# Nanobody design against a UrcA family protein

The target is a UrcA family protein from a Deltaproteobacteria bacterium.

Target sequence: MLRTGSRLIVIGLGLGLAVGACKRDPAAAPPCGAVGSKLLVIARNNLDGGKAQHDDTTRRAVLAQLPAMRDALVHACEDTRWSEGVRRCMVAAVDHSAFEACRAQLTDAQRQALERRGSGSR

Starting nanobody, numbered sequentially along the chain: QVQLVESGGGLVQAGGSLRLSCAASGFTANPFSMAWYRQAPGKEREWVAAIFVIFGGKKYADSVKGRFTISRDNAKNTVYLQMNSLKPEDTAVYYCYVLISDDYWGQGTQVTVSA

Here is the predicted structure of the unmutated complex.
């Protein structure tokens, strides 16, 4: 019986590690999908946090385009391999101004690719 | 306080061109979207074109695709509407629209296209 096992040993096994493994790898950047999900949250908060207006056609147009905008962003992020710094910046953004500011870390080619996908979506 | 200053409207013959400008200032945050709407006499205000600032995407109403171009000055919160091949049916008051968390409207600029 030992306990054998005791141990024990086990030690730390996993646990700490598992927990410590969650110590996050600073290089473990959010996937492009998480950046796209953050865009949706920010856009919906903007639309829901604003005052009601007599004509909300632009709000409806934006809402109708959100899935395509998310997809365009995710595909651009994947296809042009956005750095972990950009992806962390965007996922951490609390509003659209902070999210937009993260675009400054993209190369010109990456920004152009994003704009082409956003303009080409329906 | 947020201010939208529109310019560039006027009278033009069919087939002609105009360029509208909207300078936006007083924002504490970058706009999410900037757009143009128009309202013809006796009609409801209708959306014309928009730019989504986050990624620069542009969308147009079907009635203006290929004739109108929306653009934004990267250094300023200024949006433009280049209107080419104008038709009498484009006659309307054109309104600038800015979406942050709230939305904001300009006072409008008249565009009149004569036959």
């Amino acid at each position: 019986m030992l306990r054998t096992g005791s141990r024990l040993i086990v030690i730390g096994l996993g646990l700490g590690l598992a927990v410590g493994a969650c110590k996050r790898d600073p290089a473990a950047a959010p996937p492009c999908g998480a950046v796209g999900s953050k865009l949706l949250v920010i856009a919906r908060n903007n639309l829901d946090g604003g005052k009601a207006q007599h004509d909300d056609t632009t709000r409806r147009a934006v809402l109708a385009q959100l899935p395509a905008m998310r997809d365009a962003l995710v595909h651009a992020c994947e296809d042009t391999r956005w750095s972990e710094g950009v992806r962390r910046c965007m996922v951490a953004a609390v509003d659209h101004s902070a999210f937009e500011a993260c675009r400054a870390q993209l190369t010109d080619a990456q920004r152009q690719a994003l704009e082409r996908r956003g303009s080409g979506s329906r | 306080q947020v201010q939208l200053v529109e310019s560039g409207g006027g009278l033009v013959q069919a087939g002609g061109s105009l360029r509208l400008s909207c300078a936006a200032s007083g924002f504490t945050a970058n706009p999410f979207s900037m757009a143009w709407y128009r309202q013809a006499p006796g009609k409801e205000r209708e959306w014309v074109a928009a730019i989504f600032v986050i990624f620069g995407g542009k969308k147009y109403a079907d009635s203006v695709k290929g004739r109108f171009t929306i653009s934004r000055d990267n250094a300023k919160n200024t949006v433009y509407l280049q209107m080419n091949s104008l038709k009498p049916e484009d006659t309307a008051v054109y309104y600038c629209y800015v979406l942050i968390s709230d939305d904001y409207w300009g006072q409008g600029t008249q565009v009149t296209v004569s036959a």

All structures and binding effects here are computed predictions, with no experimental measurements behind them.

## The three CDR loops

Design 1 puts P31Q/Y97F/S101T into CDR1 and CDR3 of the starting nanobody, which has no reliably modelled position on the target and so no contacts to assign. Predicted affinity decreases. The variant cannot be placed either, leaving the drop unexplained, and the start remains the current lead.

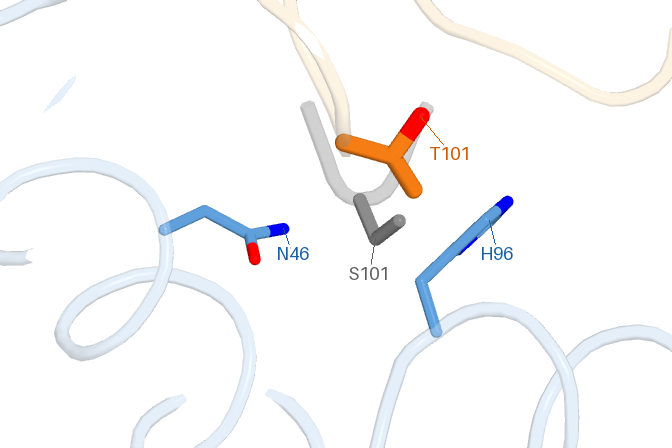
S101T near target N46 and H96, with the old side chain in gray, the new one in orange and target residues in blue. Dashes in these pictures mark polar contacts in a single prediction; the text follows the consensus of the predictions, so the two can differ.

Design 2, P31R/F55Y/K59S, moves a positive charge from CDR2 to CDR1 and adds a hydroxyl to the ring at 55. It is predicted to bind more weakly than the start. Its placement is also uncertain, so no contact accounts for the result.

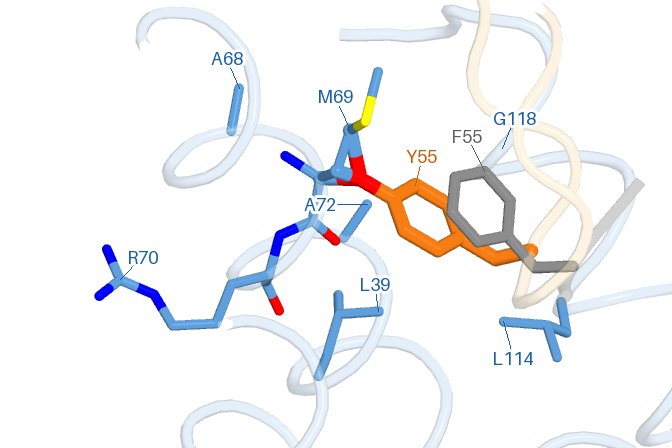
F55Y with target L39, M69 and L114.

Design 3, A29I/F52L, enlarges a CDR1 side chain and removes an aromatic ring from CDR2. Computed binding goes down, again without a dependable structure to interpret. The start is kept.

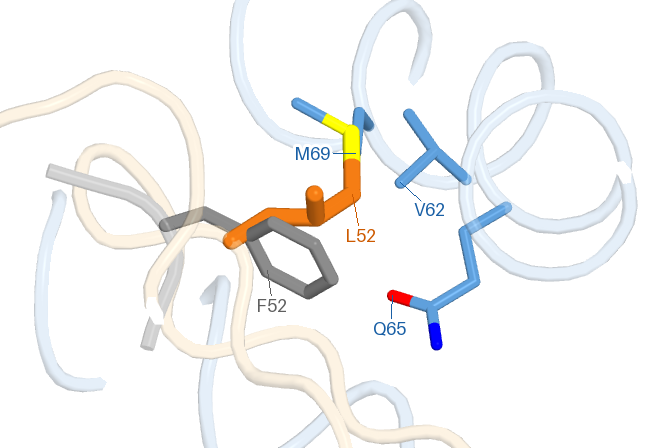
F52L with target V62, Q65 and M69.

## CDR2 positions 52 to 57

Design 4 makes F52Y/F55L/G57S, all in CDR2, where the start has no established contacts. Predicted affinity is far higher, and this becomes the current lead. A well-defined complex appears: binder Y52 lies against target Q65 and M69, binder L55 against target M69, L73 and L114, and binder S57 against target G118. Leucine plausibly suits that nonpolar helical patch, and serine may steady a loop that glycine leaves flexible, but their contributions cannot be separated from the tyrosine's.

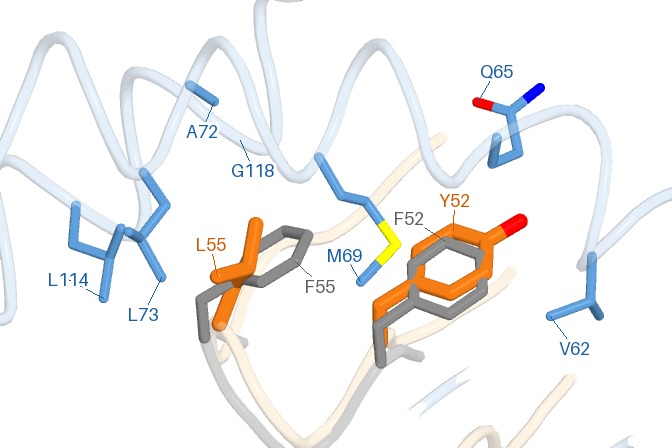
F55L and F52Y with target Q65, M69, L73 and L114.

Design 5 is N30H/Y52V/L55K. In the current lead, CDR1 residue N30 hydrogen-bonds to target E100, while Y52 and L55 share the surface around target M69. The combination is predicted to weaken binding greatly and is discarded. The complex is no longer well defined. A charged lysine among methionine and leucines is a likely cost, as is the loss of the ring at 52.

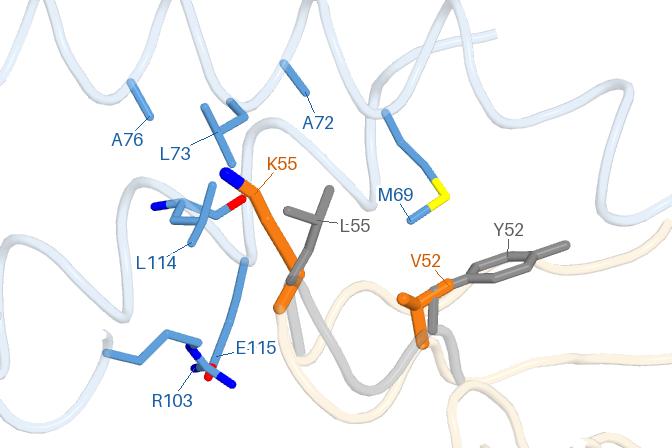
L55K and Y52V with target M69, L73 and L114.

## The surface around target H96

Design 6 carries P31L/I54L. The backbone of binder P31 hydrogen-bonds to target H96, and CDR2 residue I54 rests against target L39, H96 and F99. Computed binding falls sharply, with no trustworthy placement, so design 4 stays. Proline may hold CDR1 in shape, and leucine, although the same size as isoleucine, branches farther from the backbone and may fit differently at 54.

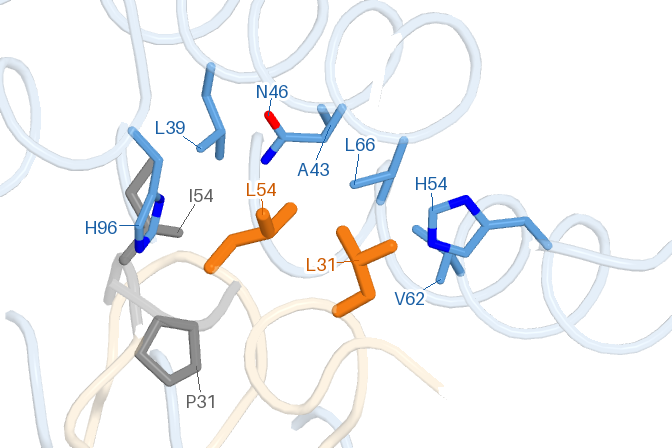
I54L and P31L with target L39, A43 and H96.

Design 7, I54Y/S101T/D103F, pairs a change at the same nonpolar contact with two in CDR3. Binder S101 hydrogen-bonds to the backbone of target N46 and, through its own backbone, to target R59. Binder D103 touches target A52 and bonds to the backbone of target Q53. The variant is predicted to bind much more weakly and is dropped. It has no settled position, perhaps because the rings crowd sites that held smaller residues.

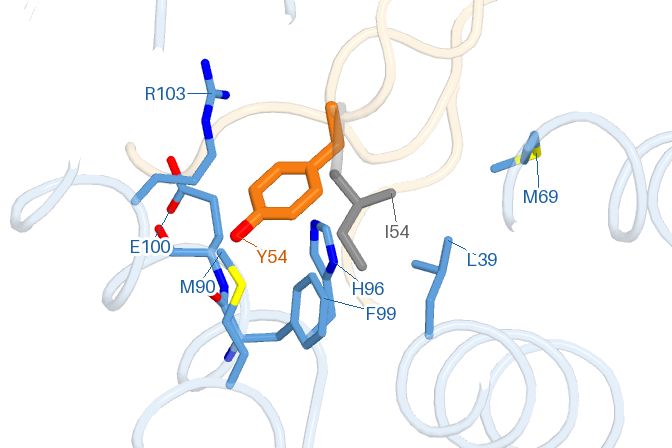
I54Y with target L39, H96, F99 and R103.

Design 8, P31Y/I54L/S101L, alters both of those contacts with target H96 and removes the hydroxyl that reaches target N46. Predicted affinity decreases greatly, and the binding mode is lost. As in design 6, proline is replaced and leucine enters at 54, so either could be responsible, alongside the missing hydroxyl. Design 4 remains the current lead.

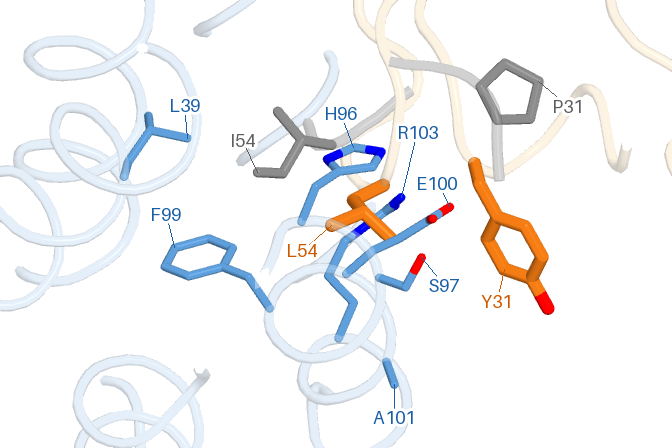
I54L and P31Y with target L39, H96, F99 and E100.

Design 9 makes V53T/K58A in CDR2. Binder V53 only grazes target E100 and R103, and binder K58 bonds to target S119 through its backbone. This pair is predicted to strengthen binding and is carried forward. Binder T53 now hydrogen-bonds to target H96, and A58 keeps the backbone bond. Elsewhere, the backbone of binder I54 bonds to target H96 and framework W105 meets target T58, while binder L55 loses target L114. Threonine probably helps by adding a hydroxyl to a valine-like shape, although it is not tested alone.

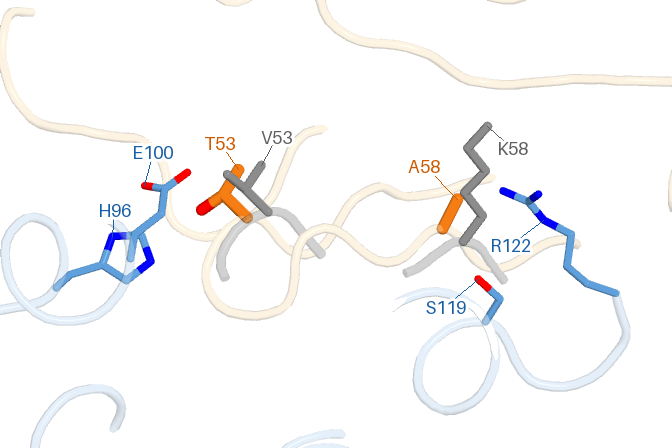
V53T and K58A with target H96, E100 and S119.

## CDR3 and CDR2 along the target's helices

Design 10 introduces Y97A/I100Y in CDR3. Binder Y97 leans on target T58, and the backbone of binder I100 hydrogen-bonds to target N46. Predicted affinity is much lower than for design 9, and the model cannot place the nanobody reliably. Alanine may leave a gap at 97, or tyrosine may be too bulky at 100.

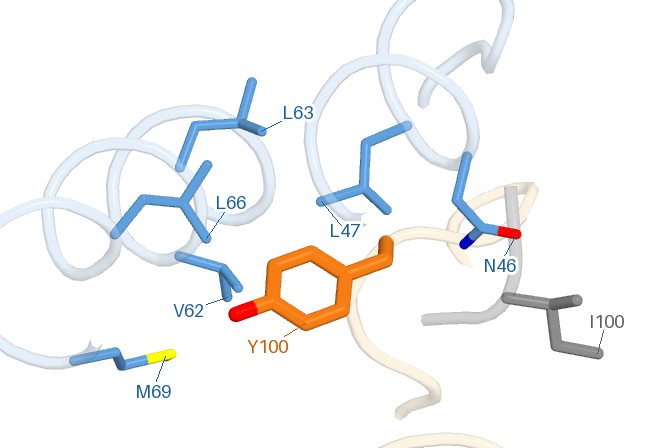
I100Y with target N46, L47, V62 and L66.

Design 11 is Y52L/S57A/A58P. In the current lead, Y52 contacts target M69, S57 touches target E115 and G118, and A58 has the backbone bond to target S119. Computed binding goes down steeply, and design 9 is retained. No clear complex forms. Proline lacks an amide hydrogen and restricts the backbone, which could disrupt the bond to target S119, while the other mutations remove a ring and hydroxyls.

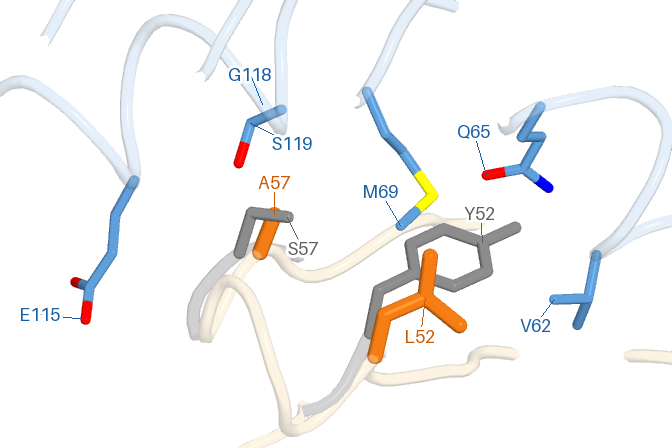
Y52L and S57A with target Q65, M69, E115 and G118.

Design 12, Y52A/L55Y, moves the tyrosine along CDR2. Both old residues touch target M69, and binder L55 also touches target L73. The variant is predicted to bind far more weakly and is set aside. The nanobody shifts: A52 still meets target M69, and Y55 spreads over target L39, M69, L73 and L114. However, binder I54 loses its bond to target H96 and binder S57 leaves target G118. Broader contact at 55 seems not to make up for the rearrangement.

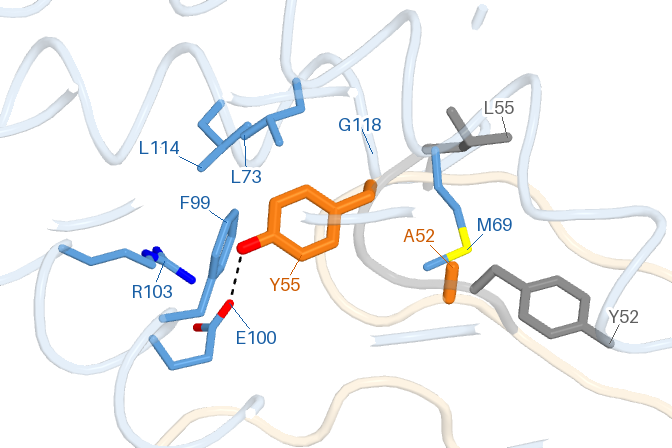
L55Y and Y52A with target M69, L73, F99 and L114.

Design 13 combines I54V/I100N/D103S. Binder I54 sits against target L39, H96 and F99, with a backbone bond to H96, and binder I100 has its backbone bond to target N46. Binder D103 touches target A52 and hydrogen-bonds with the backbone of target K51 and Q53. Predicted affinity increases, making this the current lead.

Binder V54 keeps target F99 and forms a backbone bond to target R103. Binder N100 only brushes target N46, while binder S103 still holds target K51 and A52. In CDR1, N30 and P31 gain backbone bonds to target H96, though F32 loses target L47, V62 and L66. The smaller valine may let the loops settle around the histidine, but no mutation is isolated.

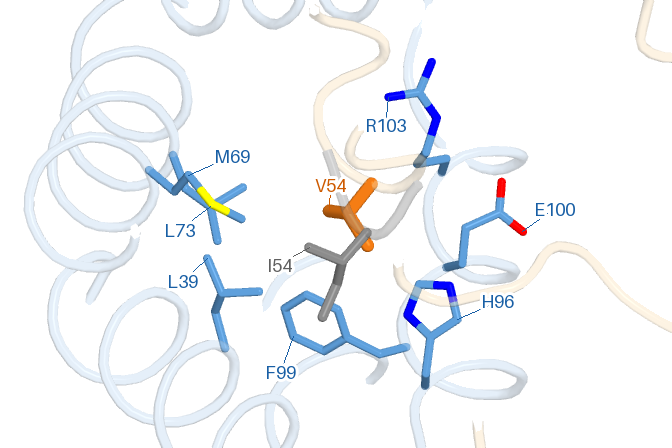
I54V with target L39, H96, F99 and R103.

## Where CDR1 meets CDR2

Design 14 makes N30P/T53Y/S57R. Binder N30 hydrogen-bonds to target H96 and E100, binder T53 to target H96, and binder S57 to the backbone of target G118. These mutations are predicted to weaken binding substantially and are not kept. In a shifted complex, P30 retains only the backbone bond to target H96, Y53 lies on target H96 and E100 without hydrogen bonding, and R57 bonds to target Q65 instead. Short polar side chains appear to suit these sites better.

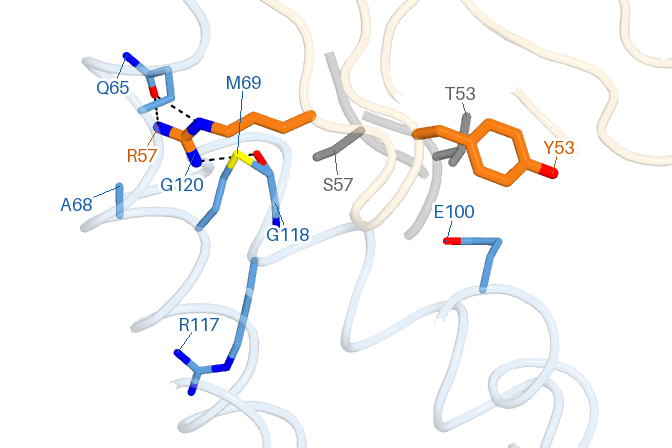
S57R and T53Y with target Q65, E100 and G118.

Design 15 is P31F/F32H/S103D. Binder P31 has its backbone bond to target H96, F32 nestles against target A43 and H96, and S103 contacts target K51 and A52. Computed binding drops far below that of design 13, and the placement becomes uncertain. Earlier leads accommodate aspartate at 103, so the likelier causes are the lost proline and the more polar ring at 32.

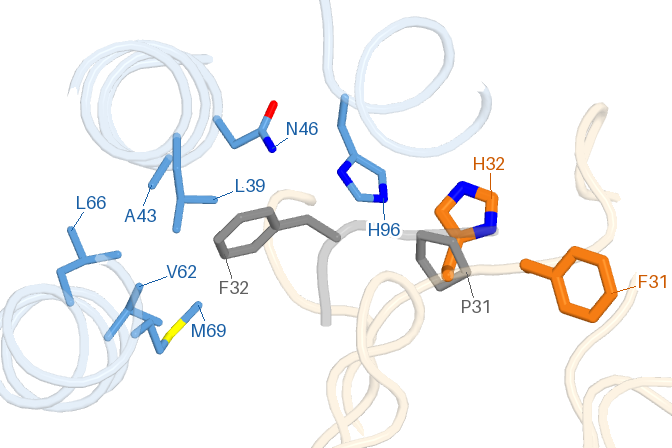
F32H and P31F with target L39, A43 and H96.

Design 16, F32I/Y52M/T53G, changes the ring beside target A43 and H96, the tyrosine that touches target M69 and now hydrogen-bonds to target Q65, and the threonine bonded to target H96. Predicted affinity is far lower, so design 13 stays. The nanobody moves, with I32 touching target A43, M69 and H96, M52 touching target M69, A72 and L73, and G53 making no stable contact. Binder P31 also loses its bond to target H96. The new nonpolar contacts apparently cannot replace the hydrogen bonds.

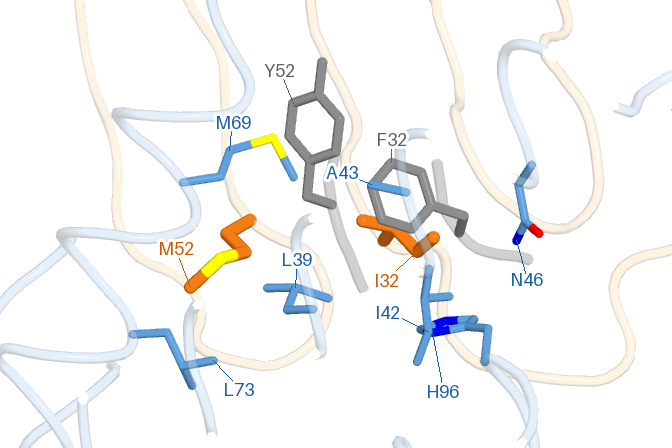
F32I and Y52M with target A43, M69, L73 and H96.

## Y97 and the loop around target K51

Design 17, P31S/Y97L, replaces the proline bonded to target H96 and the tyrosine resting on target T58. It is predicted to bind much more weakly and is discarded, with no dependable complex. Even a small residue fails to stand in for proline here, which hints that rigidity matters, although the mutation at 97 could contribute.

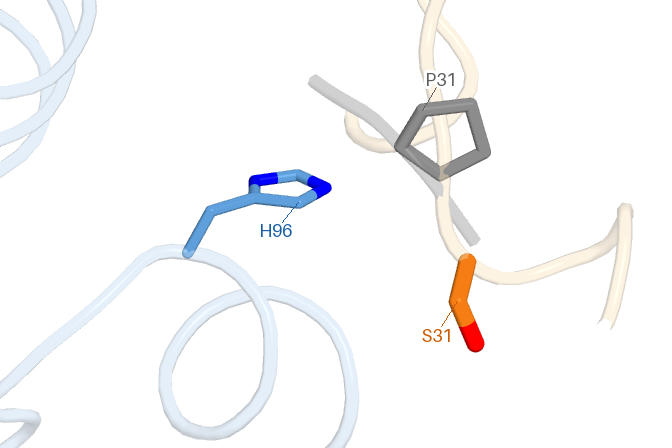
P31S with target H96.

Design 18, Y97L/D102S, changes the contact with target T58 together with a CDR3 aspartate. Binder D102 touches target G50, bonds to the backbone of target K51 and forms a salt bridge with that lysine. Computed binding goes down, and the current lead is unchanged. Binder L97 still reaches target T58, but S102 merely skims target H54. Binder S103 trades its bond to target K51 for one to target H54, and binder W105 leaves target T58. The lost charge pair is a likely cost. Because the complex survives Y97L here, P31S is the stronger suspect in design 17.

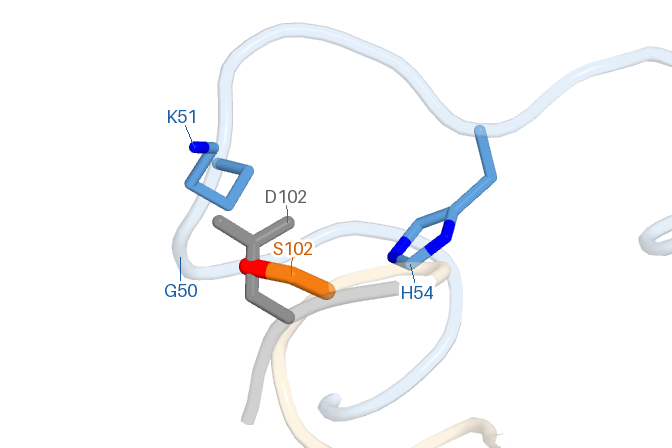
D102S with target G50, K51 and H54.

## What the target wants from a binder

Design 13 is the best overall, with a confidently modelled interface and far higher predicted affinity than the start. It carries F52Y/V53T/I54V/F55L/G57S/K58A/I100N/D103S.

Its sequence: QVQLVESGGGLVQAGGSLRLSCAASGFTANPFSMAWYRQAPGKEREWVAAIYTVLGSAKYADSVKGRFTISRDNAKNTVYLQMNSLKPEDTAVYYCYVLNSDSYWGQGTQVTVSA

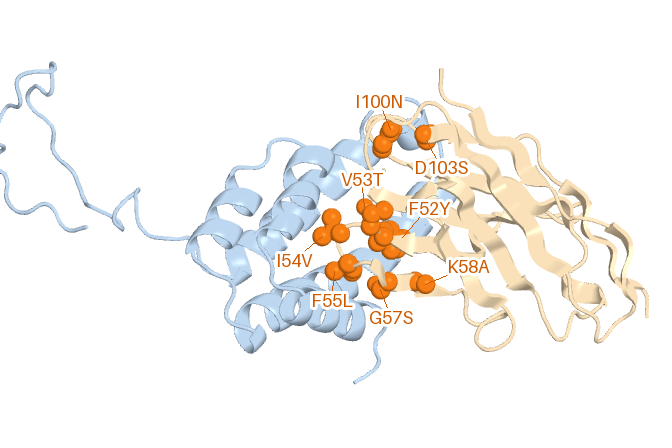
The whole complex, with the target in pale blue, the binder in pale orange and side chains that differ from the start as orange spheres.

The predictions favor a CDR2 with tyrosine at 52 for target Q65 and M69, leucine at 55 for target M69, L73 and L114, and compact valine at 54 beside target F99. Small hydroxyl-bearing residues suit 53 and 57, where they bond to target H96 and G118. In CDR1, the favored residues are asparagine at 30 for target E100, proline at 31 and phenylalanine at 32, all gathered around target H96.

In CDR3, the predictions favor aspartate at 102 opposite target K51, with a small polar neighbor at 103. Binder Y97 and framework Y37 and W105 cover target T58, while framework W47 meets target A61 and Q65. These framework positions are never varied.

The changes to avoid, judging by predicted binding, are replacing P31, removing the ring at 32 or 52, putting leucine or tyrosine at 54 or lysine or tyrosine at 55, and adding bulk at the small polar sites. Every design combines mutations, so these preferences are inferences from groups of changes.